Side chains at the interface between a nanobody and a RidA family protein

The target is a RidA family protein from Streptomyces, possibly a single domain of it: MPLDAHGKLVGEGDAVRQARQVVANLEEQLRAVGSGLAHVVATDVYVVSTDPAALSAVWDVVESSGLSTGPHSSTLLGVACLGYTGQLVEITATAVVPEPS

The starting binder is a 114-residue nanobody (VHH): QVQLVESGGGLVQAGGSLRLSCAASGSIVSSVLMGWYRQAPGKQRELVAAISKSGLTYYADSVKGRFTLSRDNAKNTVYLQMNSLKPEDTAVYYCNVYTTEEYWGQGTQVTVSS

The site is mostly helical. One stretch of the target presents Val16, Arg17 and Arg20, with Asp14 in a nearby loop; another runs from Pro52 to Ser65 and mixes small residues with the acidic Asp60 and Glu63. The binder's CDR2 lies along this second stretch, CDR1 reaches Ala57 and Asp60, CDR3 faces the arginines, and the framework meets Asp14. Residues are numbered sequentially along each chain, not by an antibody scheme.

None of these nanobodies has been made or assayed, so every structure and outcome is a computed prediction. Each round edits the template, meaning the best design so far, and is compared with it.

Round 1. Thr57Ile, in CDR2, ranks better and becomes the template. Threonine only grazes the target's Ala53, and isoleucine does the same, so the contacts do not explain the gain from replacing a hydroxyl with hydrocarbon.

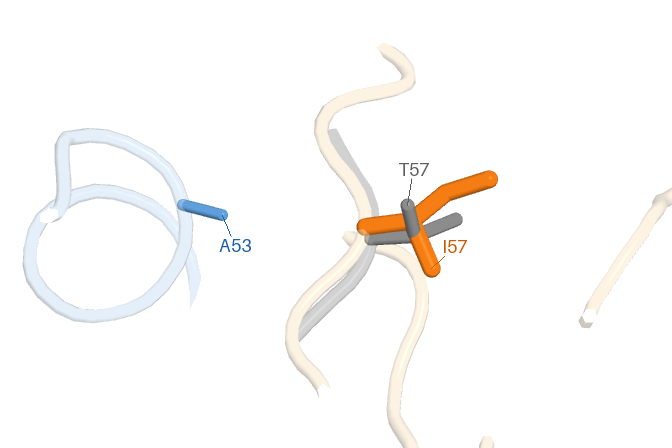
Thr57Ile beside the target's Ala53, with the old side chain in gray, the new one in orange and target residues in blue. The close-ups each come from a single predicted structure, whose polar contacts are dashed; a bond that most other predictions lack is treated as absent in the text.

Round 2. With Tyr98Ser, in CDR3, the modelled interface improves, and the edit is carried forward. Tyrosine rests against the target's Arg20 and Val61, whereas serine accepts a hydrogen bond from Arg20. New hydrogen bonds also link binder Tyr37 to target Arg17, the Thr99 backbone to target Ser64, and Thr100 to the backbone of Ser64, although binder Lys53 stops packing against Asp60. Removing the ring plausibly lets CDR3 settle more closely.

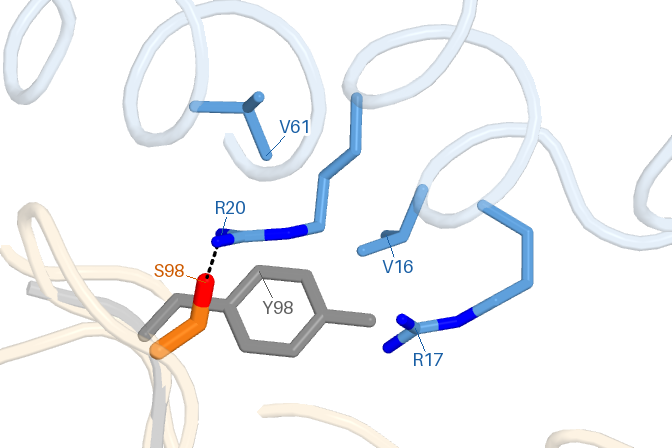
Tyr98Ser with the target's Val16, Arg17, Arg20 and Val61.

Round 3. Tyr58Asp+Glu102Trp, in CDR2 and CDR3 respectively, ranks far worse. In the template, Tyr58 covers the target's Ala53 and Ala54, while Glu102 forms salt bridges with Arg17 and Arg20. The variant cannot be placed on the target with confidence. Putting a charge beside alanines and removing one from beside arginines could each be costly, but this round cannot separate them.

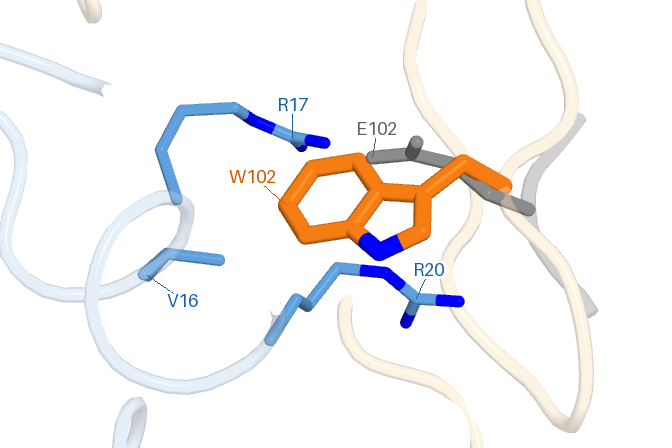
Glu102Trp, with the variant laid onto the template's pose, near the target's Val16, Arg17 and Arg20.

Round 4. Leu56Ile, in CDR2, makes the modelled interface deteriorate sharply. Leucine lies against the target's Pro52, Ala53 and Ser56. Isoleucine loses Pro52, and the hydrogen bond from binder Ser54 to target Ser56 disappears too. The two side chains are isomers, so shape is the likely issue: isoleucine branches closer to the backbone.

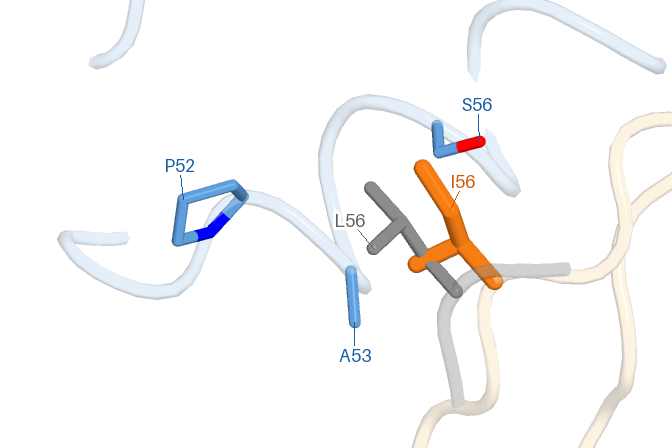
Leu56Ile with the target's Pro52, Ala53 and Ser56.

Round 5. Asn96Asp, at the base of CDR3, ranks much worse. Asparagine merely brushes the target's Arg17. Aspartate forms a salt bridge with Arg20, and the binder's Val97 backbone also bonds to that arginine. However, the hydrogen bonds from binder Tyr37 to Arg17, Ser98 to Arg20 and Thr99 to Ser64 all go. The new charge pair seems to come at the expense of a better existing arrangement.

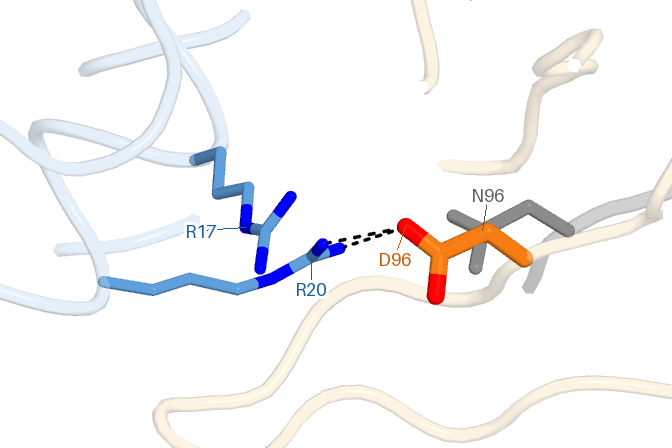
Asn96Asp with the target's Arg17 and Arg20.

Round 6. After Tyr58Pro, in CDR2, the modelled interface deteriorates. Proline keeps tyrosine's contacts with the target's Ala53 and Ala54 and adds Ala57, while binder Lys53 regains its packing on Asp60. On the framework side, Leu47 leaves the target's Asp14 and Tyr37 loses its bond to Arg17. Proline restricts the backbone and lacks an amide hydrogen, so it may shift the way the nanobody sits.

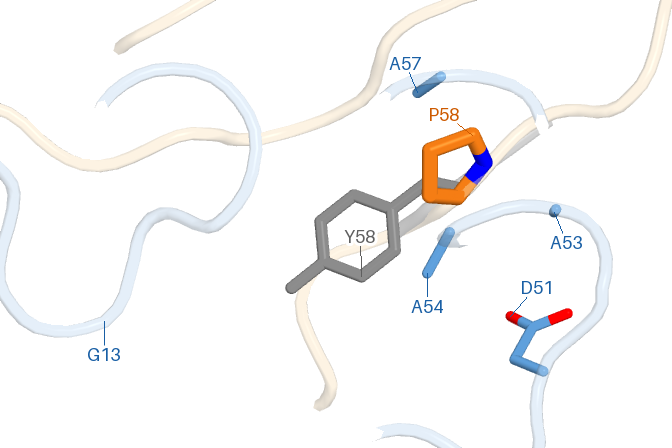
Tyr58Pro with the target's Asp51, Ala53, Ala54 and Ala57.

Round 7. Ser98Arg, in CDR3, ranks far below the template. Serine's hydrogen bond to the target's Arg20 is given up, and no reliable binding arrangement emerges. A long, positive side chain beside Arg20 probably brings both crowding and repulsion. Serine also outranks tyrosine here, which suggests that this position suits a small polar residue.

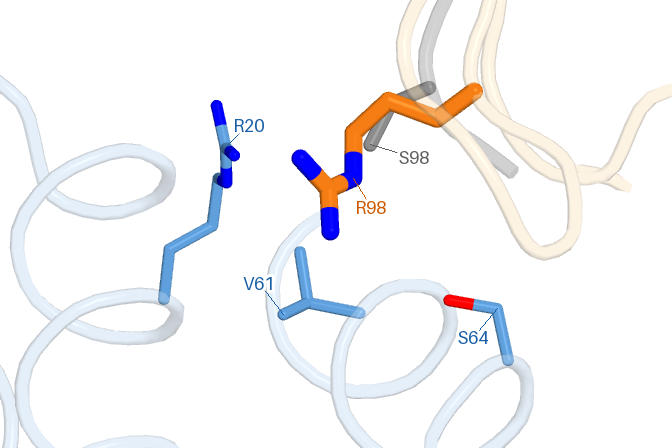
Ser98Arg with the target's Arg20, Val61 and Ser64.

Round 8. Thr100Ser+Glu101Asp, both in CDR3, leaves the ranking about the same, and the template stays. Threonine's hydrogen bond to the backbone of target Ser64 gives way to serine's faint contact with Arg20 and Ser64. At position 101, either acid only skims Arg20. Binder Tyr37 also loses its bond to Arg17, so neither hydrogen bond appears essential.

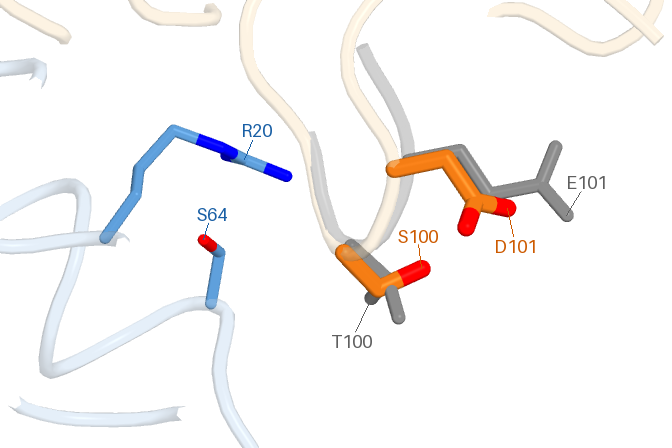
Thr100Ser+Glu101Asp with the target's Arg20 and Ser64.

Round 9. Ser54Thr+Glu102Arg, in CDR2 and CDR3, ranks far worse. The template's Ser54 hydrogen-bonds to target Ser56 and its Glu102 pairs with Arg17 and Arg20, but the variant's placement is too uncertain to assign contacts. Charge reversal beside the arginines is the natural suspect, though threonine's extra methyl group is not tested separately.

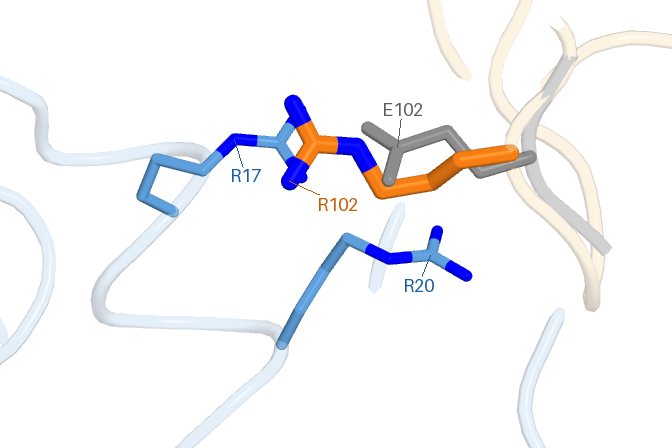
Glu102Arg, with the variant laid onto the template's pose, near the target's Arg17 and Arg20.

Round 10. Under Ser52Lys+Thr99Asp, in CDR2 and CDR3, the modelled interface deteriorates severely. Binder Ser52 normally nestles against target Ser56 and hydrogen-bonds to it, while the Thr99 backbone bonds to Ser64. With both changed, there is no dependable model of the complex. Lysine may be too long for serine's space, but the new aspartate could also be responsible.

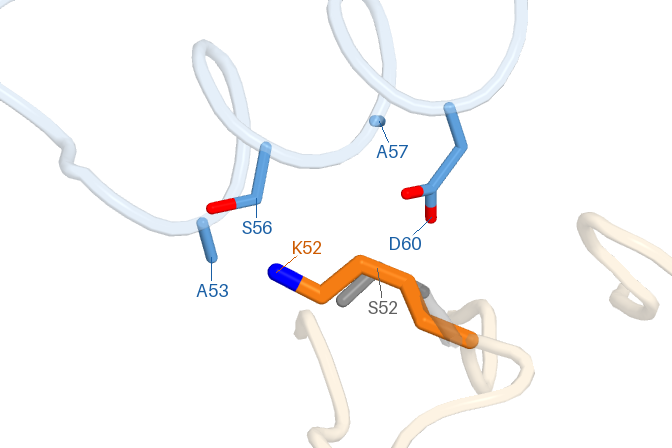
Ser52Lys with the target's Ala53, Ser56, Ala57 and Asp60.

Round 11. Asn96Ser, at the base of CDR3, ranks worse. Asparagine's light touch on the target's Arg17 is replaced by no lasting contact, and binder Tyr37 loses its bond to the same arginine. Since both serine and aspartate fall short, the neutral amide may help organize its surroundings despite touching the target so little.

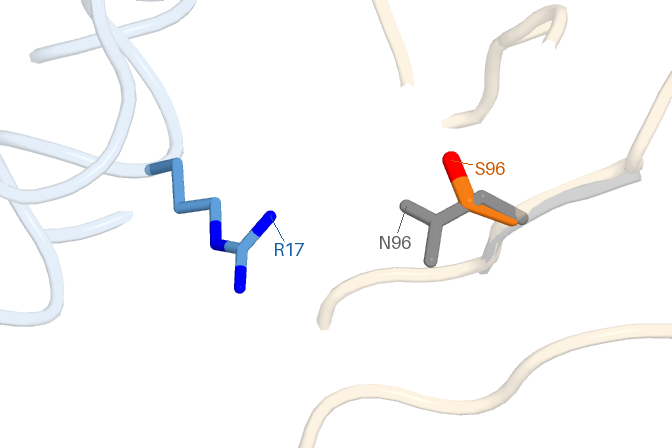
Asn96Ser with the target's Arg17.

Round 12. Leu33Met, in CDR1, gives a much worse ranking. Methionine meets the same target residues as leucine, namely Val16, Ala57 and Asp60, and the only contact lost is between binder Leu47 and target Asp14. That hardly accounts for so large a drop. Leucine's compact, branched shape may simply fit better than a longer, flexible chain.

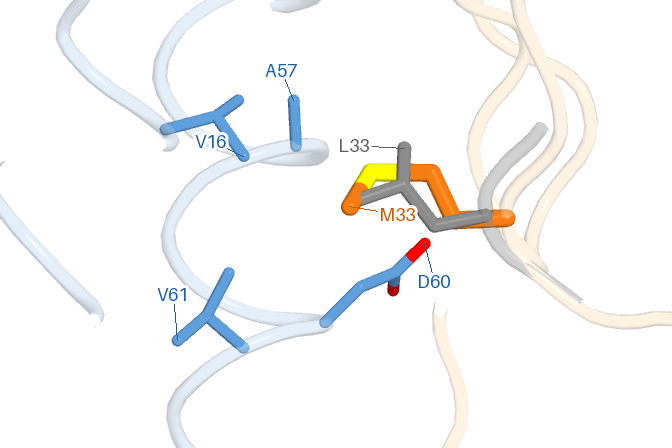
Leu33Met with the target's Val16, Ala57, Asp60 and Val61.

Round 13. With Thr100Tyr+Glu102Gln, both in CDR3, the modelled interface deteriorates greatly. Where threonine bonds to the backbone of target Ser64, tyrosine bonds to that residue through its own backbone and lays its ring against Val23 and Ser65. Glutamine still packs against Arg20 and hydrogen-bonds to it, but cannot form glutamate's salt bridges to Arg17 and Arg20. Binder Tyr37 also lets go of Arg17. The lost charge is a plausible cause, although the tyrosine may contribute.

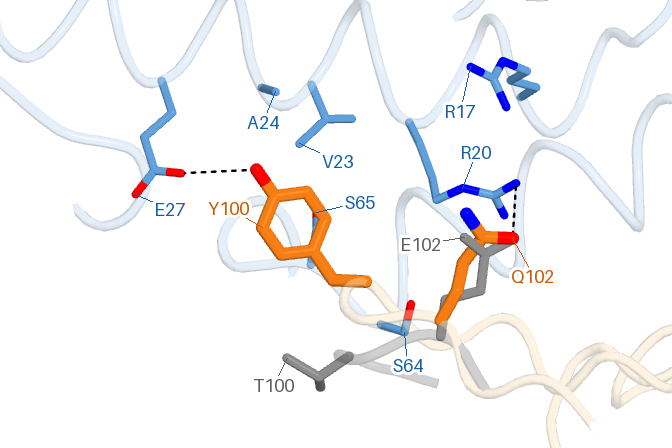
Thr100Tyr+Glu102Gln with the target's Arg17, Arg20, Val23, Ser64 and Ser65.

Round 14. Glu102Trp, this time alone, ranks worse. The CDR3 tryptophan spreads over the target's Val16, Arg17 and Arg20 in place of glutamate's salt bridges. Binder Lys53 gains packing on Asp60 and the Thr100 backbone bonds to Arg20, while Tyr37 loses Arg17. Broader contact apparently does not repay the missing negative charge. The drop is smaller than in round 3, suggesting that Tyr58Asp adds damage of its own there.

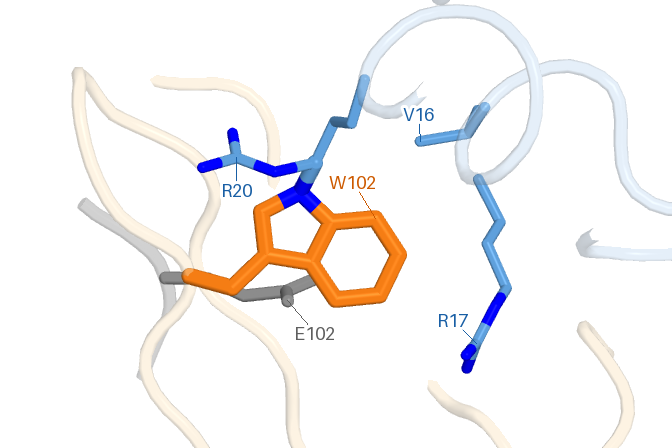
Glu102Trp with the target's Val16, Arg17 and Arg20.

Round 15. Thr100Asn, in CDR3, makes no real difference to the ranking and is not kept. Asparagine only grazes the target's Ser64, without threonine's hydrogen bond to its backbone, and the bond from binder Tyr37 to target Arg17 lapses. As in round 8, small polar residues seem interchangeable at position 100.

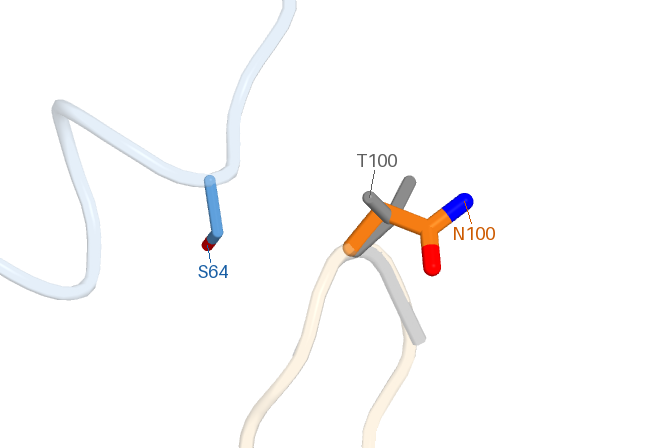
Thr100Asn with the target's Ser64.

Round 16. Leu33Phe, in CDR1, ranks far worse. Leucine fits among the target's Val16, Ala57 and Asp60, whereas the phenylalanine variant finds no convincing position on the target. Together with methionine, this points to a snug space where being hydrophobic is not enough and a rigid ring is probably too bulky.

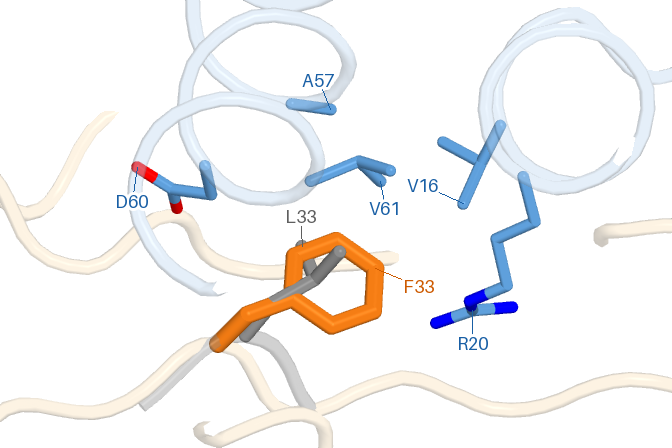
Leu33Phe with the target's Val16, Arg20, Ala57, Asp60 and Val61.

Round 17. Ser54Asn, in CDR2, ranks about level with the template, which stays in place. Asparagine preserves serine's hydrogen bond to target Ser56, and the binder's Thr100 backbone picks up one to Arg20. An amide seems able to do the hydroxyl's job here.

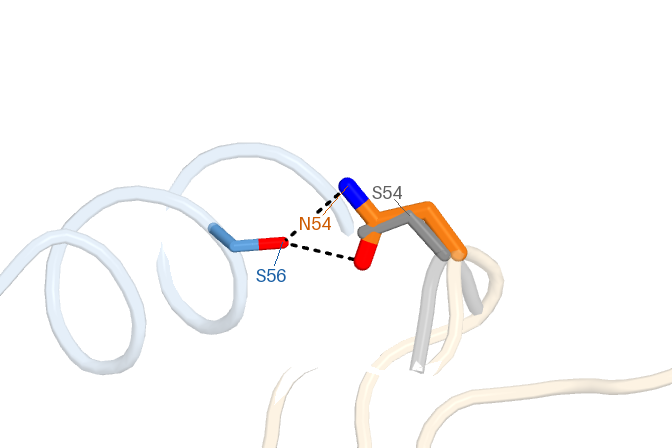
Ser54Asn with the target's Ser56.

Round 18. With Ile28Thr+Thr100Lys, in CDR1 and CDR3, the modelled interface improves, and both edits are kept. Position 28 has no steady target contact before or after. At position 100, threonine's bond to the backbone of target Ser64 is replaced by lysine's salt bridge with Glu27 and hydrogen bond to the backbone of Ser65, while its own backbone bonds to Arg20. Binder Lys53 packs on Asp60 again, but the bonds from Tyr37 to Asp14 and Thr99 to Ser64 are lost. Lysine's reach and charge offer a plausible explanation, though neither edit is tested alone.

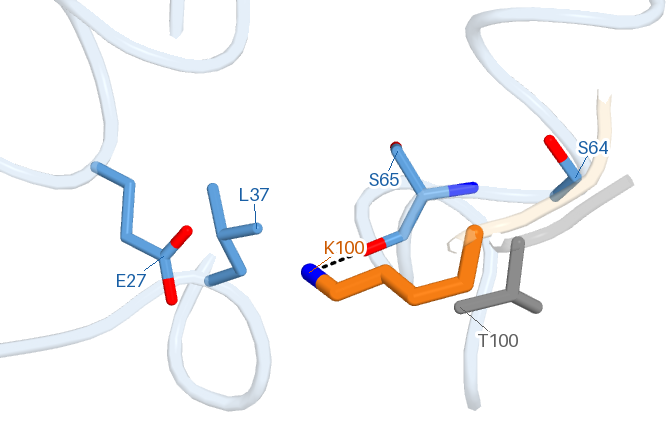
Thr100Lys with the target's Glu27, Leu37, Ser64 and Ser65.

The best design overall carries Ile28Thr+Thr57Ile+Tyr98Ser+Thr100Lys. It ranks far better than the starting nanobody, and its interface is predicted with confidence: QVQLVESGGGLVQAGGSLRLSCAASGSTVSSVLMGWYRQAPGKQRELVAAISKSGLIYYADSVKGRFTLSRDNAKNTVYLQMNSLKPEDTAVYYCNVSTKEEYWGQGTQVTVSS

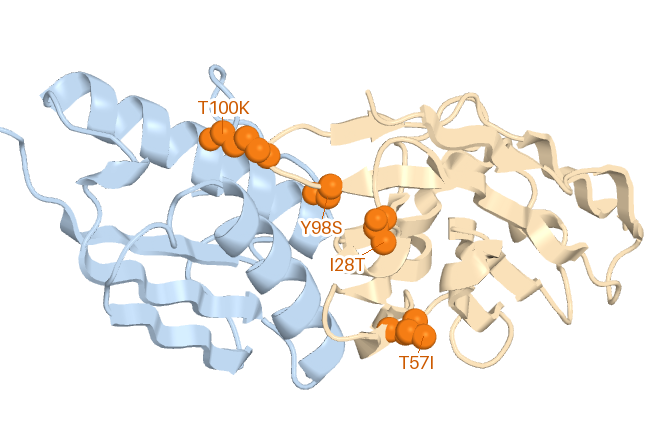
The final complex, with the target in pale blue, the binder in pale orange and the side chains that differ from the start as orange spheres.

For this target, the predictions favor closely fitting side chains along the Pro52 to Ser65 stretch. The binder's Leu33 sits among target Val16, Ala57 and Asp60, Leu56 lies over Pro52, Ala53 and Ser56, and Tyr58 covers Ala53 and Ala54. Small polar residues serve at binder positions 52 and 54, bonding to target Ser56, with serine or asparagine acceptable at 54. Binder Lys53 meets the acidic Asp60 and Glu63, and isoleucine is preferred to threonine at 57 for reasons the contacts leave open. From the framework, Tyr37 bonds to target Arg17 and Leu47 rests on Asp14 and Val16.

In CDR3, the predictions favor glutamate at 102 against the target's Arg17 and Arg20, a small hydrogen-bonding serine at 98 and a neutral asparagine at 96. Lysine at 100, seen only together with Thr28, reaches the target's Glu27. They argue against bulk or positive charge at 98, giving up the acid at 102, aspartate or serine at 96, proline at 58, and even the mild-looking replacements tried for leucine at 33 and 56. An added contact is not expected to strengthen binding if it unsettles those already in place.